Nanobody variants against a bacterial peptidase A2 domain-containing protein

The starting design is a 117-residue nanobody with no reliably predicted position on its target, a bacterial peptidase A2 domain-containing protein. Every structure and outcome here is computed, with each effect judged from a predicted interface and nothing measured in a laboratory.

The target sequence, possibly one domain of the protein: MLESRKFPFIERSNTSGVSSNMPYLPLTLTHKNRSIEVMALLDTGASVNVLPYEIGLQLGAIWEQQKVPIQLAGNLAHFHARGLILSATIAEFSPVLLAFAWTESREAPVILGHMNFFAEFDVCFYRADLAFEVHPRRK

The starting nanobody: QLQLVESGGGLVQAGGSMRLSCAASGFTENSVLGWHRQAPGKQRELVAKIGRYFKIRDDSVKGRFTISRDNTKNTVYLQMNSLKVEDTAVYYCAAGLGLYSDELDYWGQGTQVTVSS

Backbone model:
């Protein structure tokens, strides 16, 4: 099966004028009847998917109803986080369920990590071409 | 000095297209920028908004309107295709300072869009 989709890296400049190109993936997140299109960072160094606080609220999720606490590492370790399941749609692919650590951080990006984005999709990074491909896993 | 200045409005035939622009002076790429509209006799309603890491579009314009931004020009755009008479309204550019702002507190003067049958 040749179902895949190629995406460009997104160029960003820092304060010293140095450009960096990062693999931001556009996808639609859905909770019940609300949807938001996000640009999520593909991060092979992340053990879990991360969702910022405000995005979960705008999707209609209720913090007090999420019962599974998650301990994040790094600069997010001092924020509380709770598990939140969202439907995710990428390009023309069938929707999949992704489990997010919904963090109280208001400044984190949306992050896609090993549990469970990279378990549901194969990704090929063609950094020299500033592109990556996403391939849904067949189950 | 935070300023929002809309342009591109006017008269257009039903089925036509129009592009609105908003110069968002003093706002950053971490700001949320968006478009609301107010038809005669109706409440102001969200059309679309765009942040650094997300965008939202109202269901009534899905498939017809596209929001985009150019961070190098500090400008947000609303591309409106397949226009209907019901799209006639004053369109306002709006902004919020938070990375994921829900309510937008800064507003432009508005630009009239009139769709004739």
């Amino acid at each position: 099966m040749l179902e895949s989709r190629k995406f460009p890296f997104i160029e960003r400049s820092n304060t010293s004028g140095v450009s960096s190109n990062m693999p931001y993936l556009p996808l639609t997140l859905t909770h019940k009847n609300r949807s938001i299109e996000v640009m999520a960072l593909l991060d092979t160094g992340a053990s879990v998917n991360v969702l910022p606080y405000e995005i979960g609220l705008q999707l209609g999720a209720i913090w007090e109803q999420q019962k599974v606490p998650i301990q994040l590492a790094g600069n997010l370790a001092h924020f509380h986080a709770r598990g939140l399941i969202l439907s995710a749609t990428i390009a023309e692919f069938s929707p999949v369920l992704l489990a997010f650590a919904w963090t109280e951080s208001r400044e984190a990006p949306v992050i896609l990590g090993h549990m469970n984005f990279f378990a549901e999709f194969d990704v090929c990074f063609y950094r020299a071409d500033l592109a990556f491909e996403v391939h849904p896993r067949r189950k | 000095q935070l300023q929002l200045v809309e342009s591109g409005g006017g008269l257009v035939q039903a089925g036509g297209s129009m592009r609105l622009s908003c110069a968002a002076s003093g706002f950053t790429e971490n700001s949320v920028l968006g478009w609301h509209r107010q038809a005669p006799g109706k409440q102001r309603e969200l059309v679309a908004k765009i942040g650094r890491y997300f965008k939202i579009r109202d269901d009534s314009v899905k498939g017809r309107f596209t929001i985009s931004r150019d961070n190098t020009k500090n400008t947000v755009y609303l591309q409106m295709n397949s226009l209907k008479v019901e799209d006639t309204a004053v369109y306002y550019c709006a902004a919020g300072l938070g990375l994921y702002s829900d309510e937008l507190d800064y507003w432009g003067q508005g630009t009239q869009v009139t769709v004739s049958s």

Numbering is sequential along each chain and follows no antibody scheme. All mutations are in the binder, and each candidate is built on and compared with the running best, initially the starting design.

Q: What happens with p.Arg52Trp in CDR2 and p.Tyr100Thr in CDR3?

A: The candidate scores below the starting design. One loop gains an aromatic side chain and the other loses one, but neither design is placed reliably enough for contacts to explain the result.

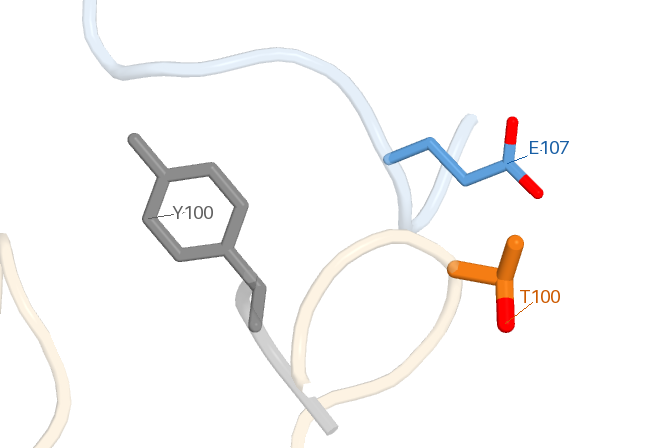
Mutation p.Tyr100Thr near target Glu107, with the old binder laid onto the new pose (old side chain gray, new orange, target residues blue). These views use one predicted model apiece and draw its polar contacts as dashes; the text goes by what most predictions agree on, which may be fewer bonds.

Q: And with p.Arg52His and p.Tyr100Pro at the same positions?

A: This pair is expected to hurt. Proline may restrict the shape of CDR3, but the placement stays uncertain, and its effect cannot be separated from the histidine's.

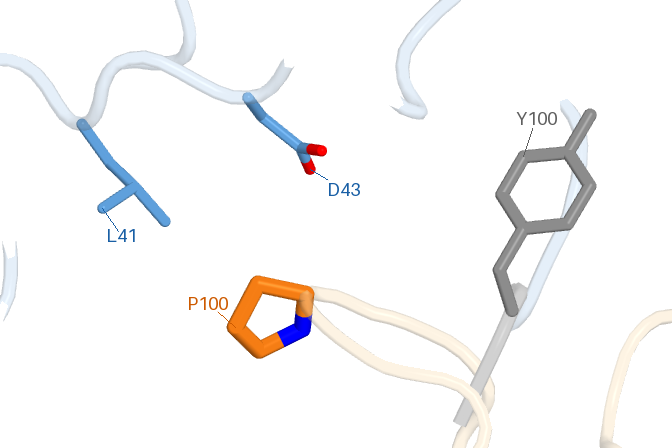
Mutation p.Tyr100Pro near target Leu41 and Asp43, with the old binder laid onto the new pose.

Q: What does p.Tyr53Arg in CDR2 do alone?

A: The modelled interaction gets weaker. A flexible, positive side chain replaces an aromatic ring, with no dependable contacts to show why that matters.

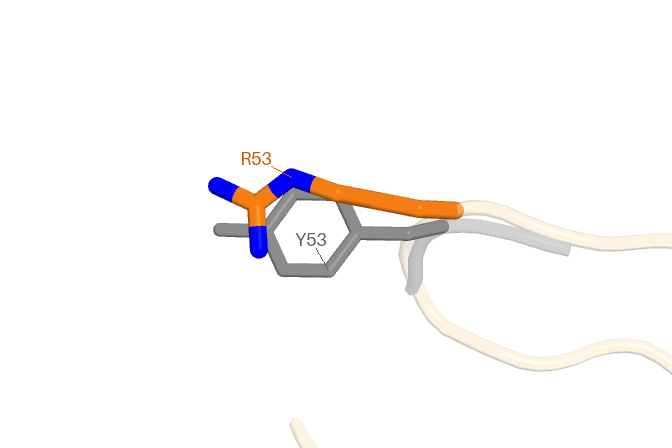
Mutation p.Tyr53Arg, with the old binder laid onto the new pose and no target residue close enough to draw.

Q: Suppose p.Tyr53Arg comes with p.Lys49Leu, also in CDR2?

A: The combination scores below the starting design, which remains the running best. Net charge is preserved this time, but the binder still has no settled position to interpret.

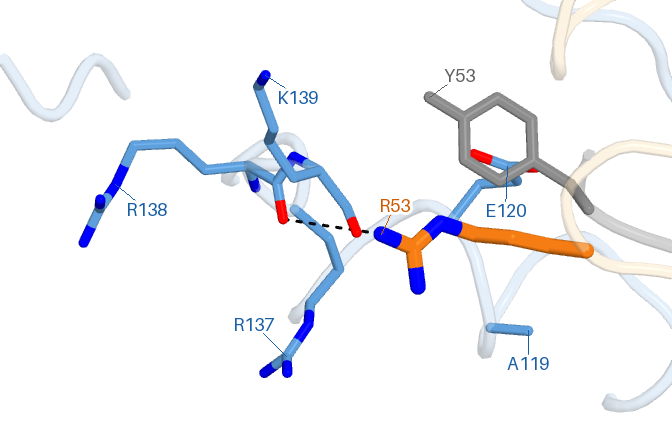
Mutation p.Tyr53Arg near target Glu120, Arg137 and Arg138, with the old binder laid onto the new pose.

Q: How does p.Arg52Thr fare?

A: It scores above the starting design and becomes the running best. The binder now takes a definite position, with its Thr52 against target Arg12. A small, neutral side chain may be easier to accommodate beside that positive charge, at least in this sequence background.

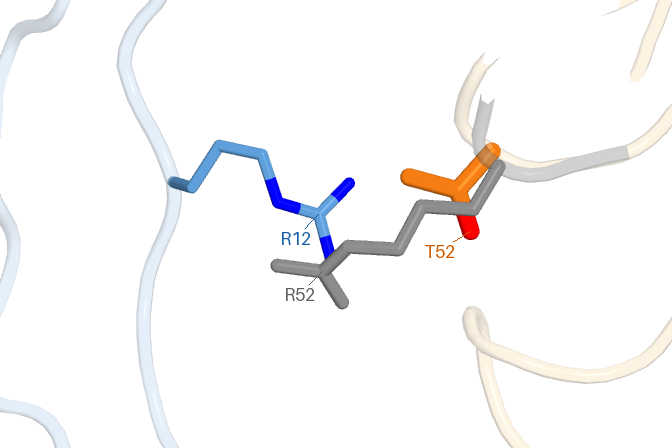
Mutation p.Arg52Thr beside target Arg12.

Q: What follows from p.Phe54Tyr and p.Ile56Tyr in CDR2?

A: The modelled interaction gets much weaker. Beforehand, binder Phe54 rests against target Ile36, Val38 and Ile55, and binder Ile56 against target Ile36 and Gln58. Afterwards, no reliable placement remains. This largely hydrophobic patch may tolerate added hydroxyls and bulk poorly, though either mutation could be responsible.

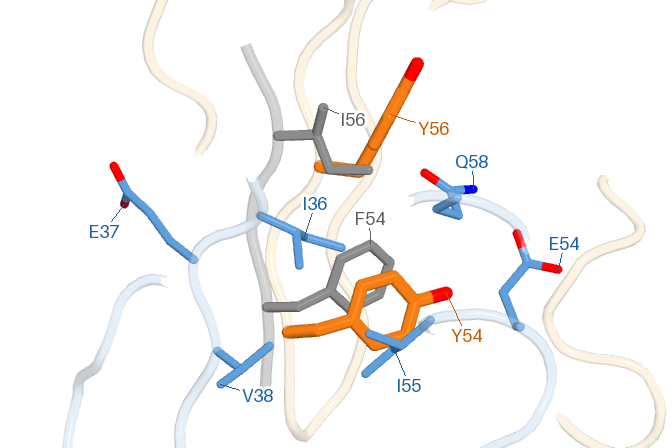
Mutations p.Phe54Tyr and p.Ile56Tyr with target Ile36, Val38, Ile55 and Gln58.

Q: What about p.Asn30Asp in CDR1 with p.Arg57Tyr in CDR2?

A: This candidate scores far below the running best. Binder Asn30 has no consistent partner to lose, whereas binder Arg57 forms a salt bridge with target Glu37 that tyrosine cannot make. That loss plausibly explains why the pose becomes uncertain, but it is not tested alone.

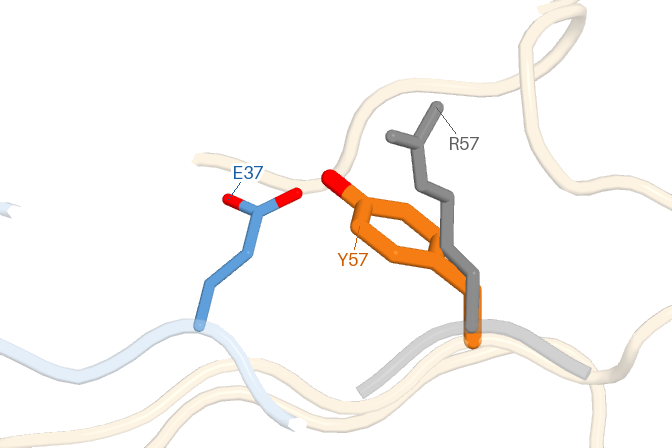
Mutation p.Arg57Tyr beside target Glu37.

Q: How do p.Glu29Asp in CDR1 and p.Leu99Arg in CDR3 compare?

A: They are expected to hurt badly. Binder Glu29 only grazes target Ser13, as binder Leu99 does target Glu107, yet replacing them leaves the binder without a clear position. Such light contacts do not explain so large a drop.

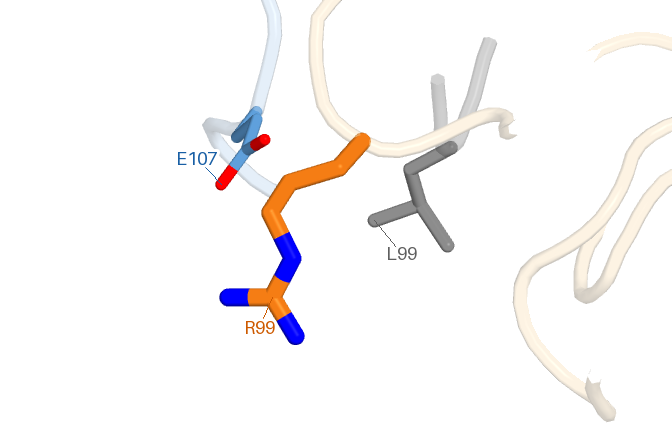
Mutation p.Leu99Arg near target Glu107, with the variant laid onto the earlier design's pose.

Q: What comes of p.Ile56Leu in CDR2 and p.Asp102Leu in CDR3?

A: The modelled interaction gets stronger, and both mutations carry forward. Binder Leu56 keeps the contact with target Ile36 but loses Gln58. Binder Leu102, like the aspartate, hydrogen-bonds through its backbone to target Glu54 and lies against Gln58. Removing a negative charge near that glutamate may be the benefit, although neither mutation is isolated.

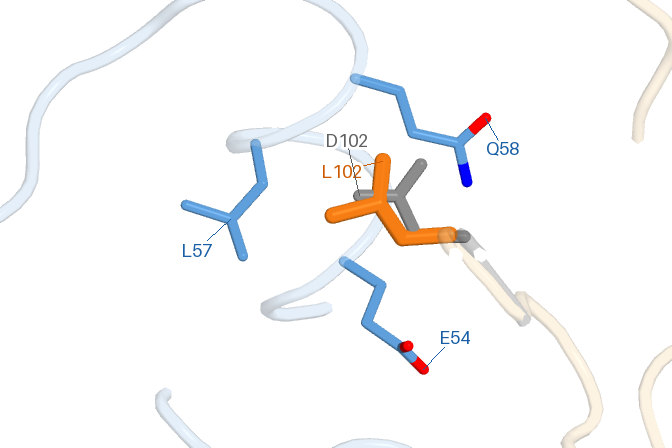
Mutation p.Asp102Leu with target Glu54, Leu57 and Gln58.

Q: Where does p.Ser101Asn in CDR3 land?

A: It scores below the running best. Binder Ser101 merely brushes target Glu54 and Gln58, while the asparagine makes a backbone hydrogen bond to Gln58. The contacts leave the decline unexplained, and a new hydrogen bond evidently guarantees no overall gain.

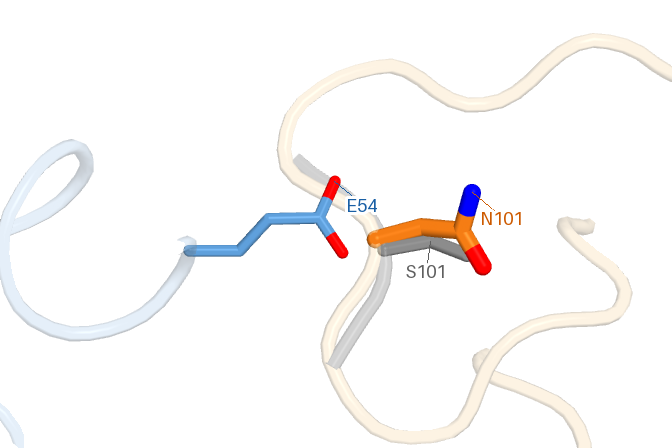
Mutation p.Ser101Asn beside target Glu54.

Q: What if p.Phe54Thr is paired with p.Ser101Lys?

A: The pair is expected to hurt greatly, and the placement becomes unreliable. Small, polar threonine probably cannot cover target Ile36, Val38 and Ile55 as phenylalanine does. The long, charged lysine, replacing a serine with only light contacts, may also contribute.

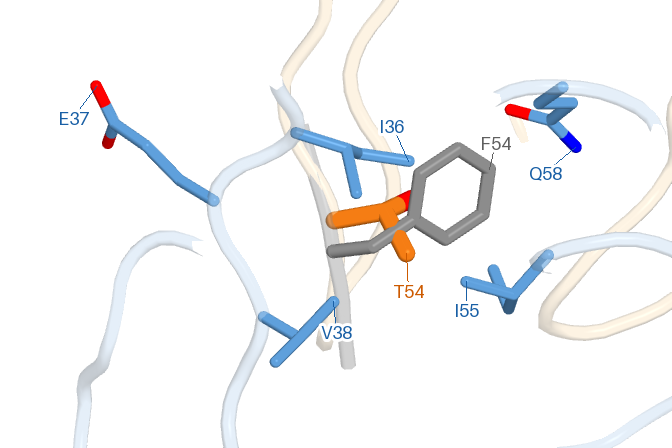
Mutation p.Phe54Thr with target Ile36, Val38 and Ile55.

Q: What is the effect of p.Tyr53Ile?

A: The modelled interaction becomes far weaker. Binder Tyr53 lies against target Tyr24 and Met39 and shares a backbone-to-backbone hydrogen bond with the latter. With isoleucine, no convincing pose remains. Hydrophobicity alone seems insufficient here, perhaps because a flat ring fits where a branched side chain cannot.

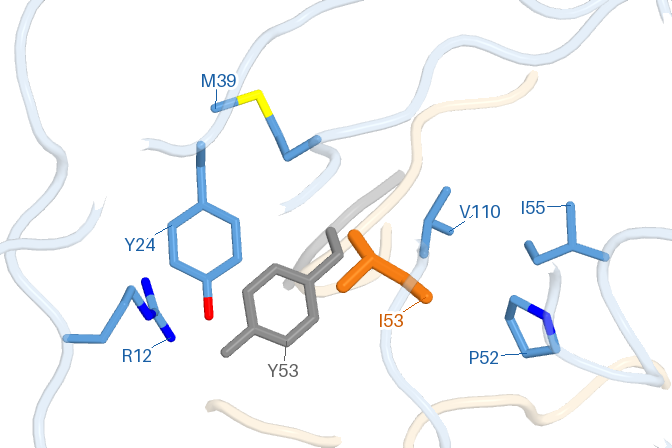
Mutation p.Tyr53Ile near target Tyr24 and Met39, with the variant laid onto the earlier design's pose.

Q: How do p.Thr52Arg and p.Leu102Val fare together?

A: They are expected to help, and both enter the running best. The restored binder Arg52 contacts target Arg12, as threonine does, and adds a hydrogen bond to the backbone of target Ser13, though it brings two positive charges close. Binder Val102 gives up the backbone hydrogen bond and nestles against target Glu54, Leu57 and Gln58 on a helix. Since threonine scores above arginine in the starting background, arginine may depend on its surroundings, or valine may outweigh its cost.

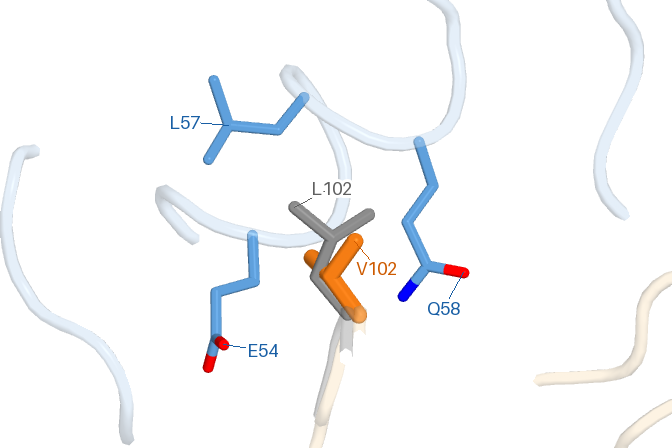
Mutation p.Leu102Val with target Glu54, Leu57 and Gln58.

Q: What do p.Phe54Ile and p.Tyr100Asn bring?

A: The candidate scores far below the running best and has no dependable pose. It loses the Phe54 ring from the target's hydrophobic patch. It also loses binder Tyr100, which contacts target Pro52, Ile55, Arg106 and Glu107 and hydrogen-bonds to the backbone of Ala108. Both smaller replacements probably leave surface uncovered, in unknown shares.

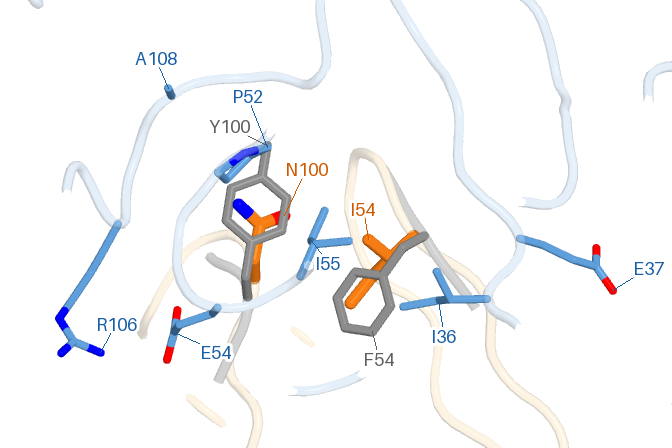
Mutations p.Tyr100Asn and p.Phe54Ile with target Ile36, Pro52, Ile55, Arg106 and Ala108.

Q: And p.Leu99Tyr with p.Ser101His in CDR3?

A: The modelled interaction weakens sharply. Binder Leu99 only skims target Arg106 and Glu107, and binder Ser101 skims target Glu54 and Gln58. With the two rings, the placement turns uncertain. Added bulk might disturb binder Tyr100 between them, but the contacts do not establish this.

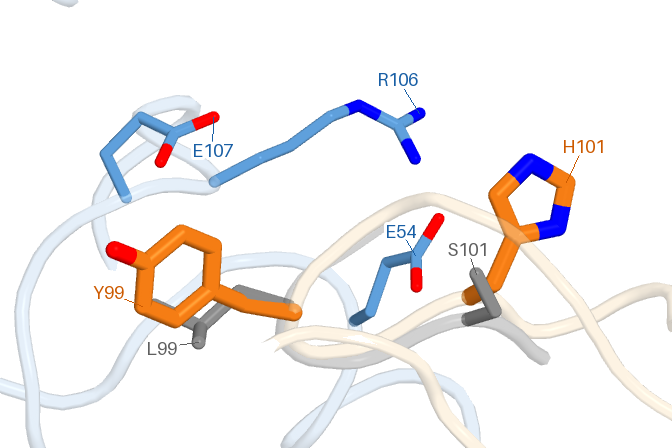
Mutations p.Ser101His and p.Leu99Tyr with target Glu54, Arg106 and Glu107.

Q: What does p.Tyr100Phe do?

A: It is expected to hurt. Phenylalanine retains the contacts with target Pro52 and Ile55, and its backbone still bonds to target Gln58. Gone are the hydrogen bond to target Ala108 and the contacts with Arg106 and Glu107. Only a hydroxyl is removed, which suggests that this group ties the ring to that target loop.

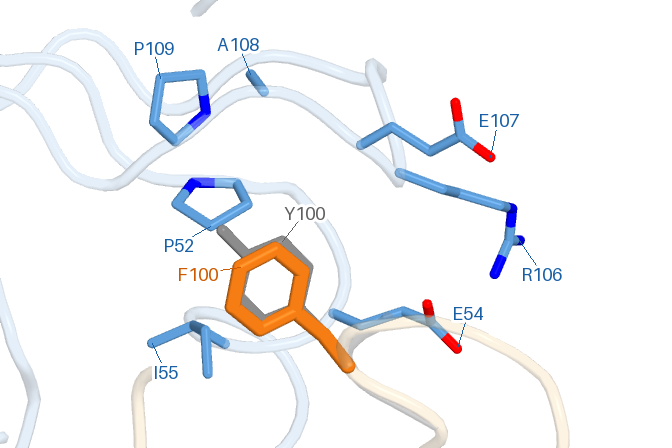
Mutation p.Tyr100Phe with target Pro52, Ile55, Arg106, Glu107 and Ala108.

The overall best is the candidate made by p.Thr52Arg and p.Leu102Val. With position 52 back to arginine, it differs from the starting design only by p.Ile56Leu and p.Asp102Val. It scores far above the start, and its predicted interface is moderately confident.

Its sequence: QLQLVESGGGLVQAGGSMRLSCAASGFTENSVLGWHRQAPGKQRELVAKIGRYFKLRDDSVKGRFTISRDNTKNTVYLQMNSLKVEDTAVYYCAAGLGLYSVELDYWGQGTQVTVSS

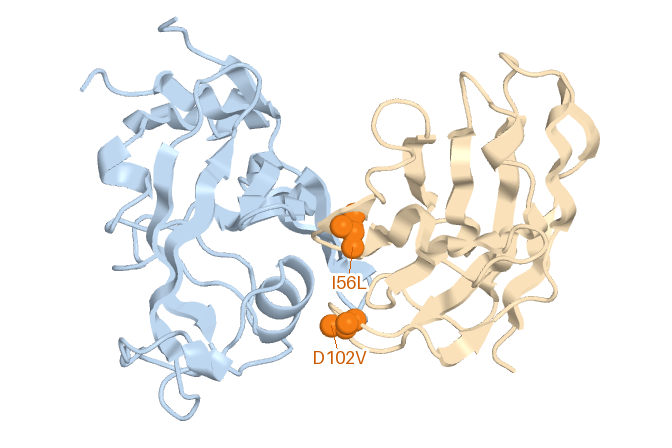
The final complex, with the target pale blue, the binder pale orange and the side chains that differ from the start as orange spheres.

The predictions favor a binder that meets this target through CDR2 and CDR3. In CDR2, they favor aromatic Tyr53 against target Tyr24 and Met39, and nonpolar, aromatic Phe54 on target Ile36, Val38 and Ile55. The backbones of binder Tyr53 and Lys55 pair with a target strand at Met39 and Glu37. Binder Arg57 supplies a positive partner for target Glu37, and binder Lys49 hydrogen-bonds to target Gln58. At binder position 52, the choice between threonine and arginine remains unsettled.

In CDR3, the predictions favor Tyr100, hydroxyl included, and an uncharged aliphatic residue such as valine at 102, against the target helix. They argue against replacing the aromatics at binder positions 53 and 100. On the less direct evidence of paired mutations, they also discourage altering binder Phe54 or Arg57, or placing bulky or positive side chains at 99 and 101.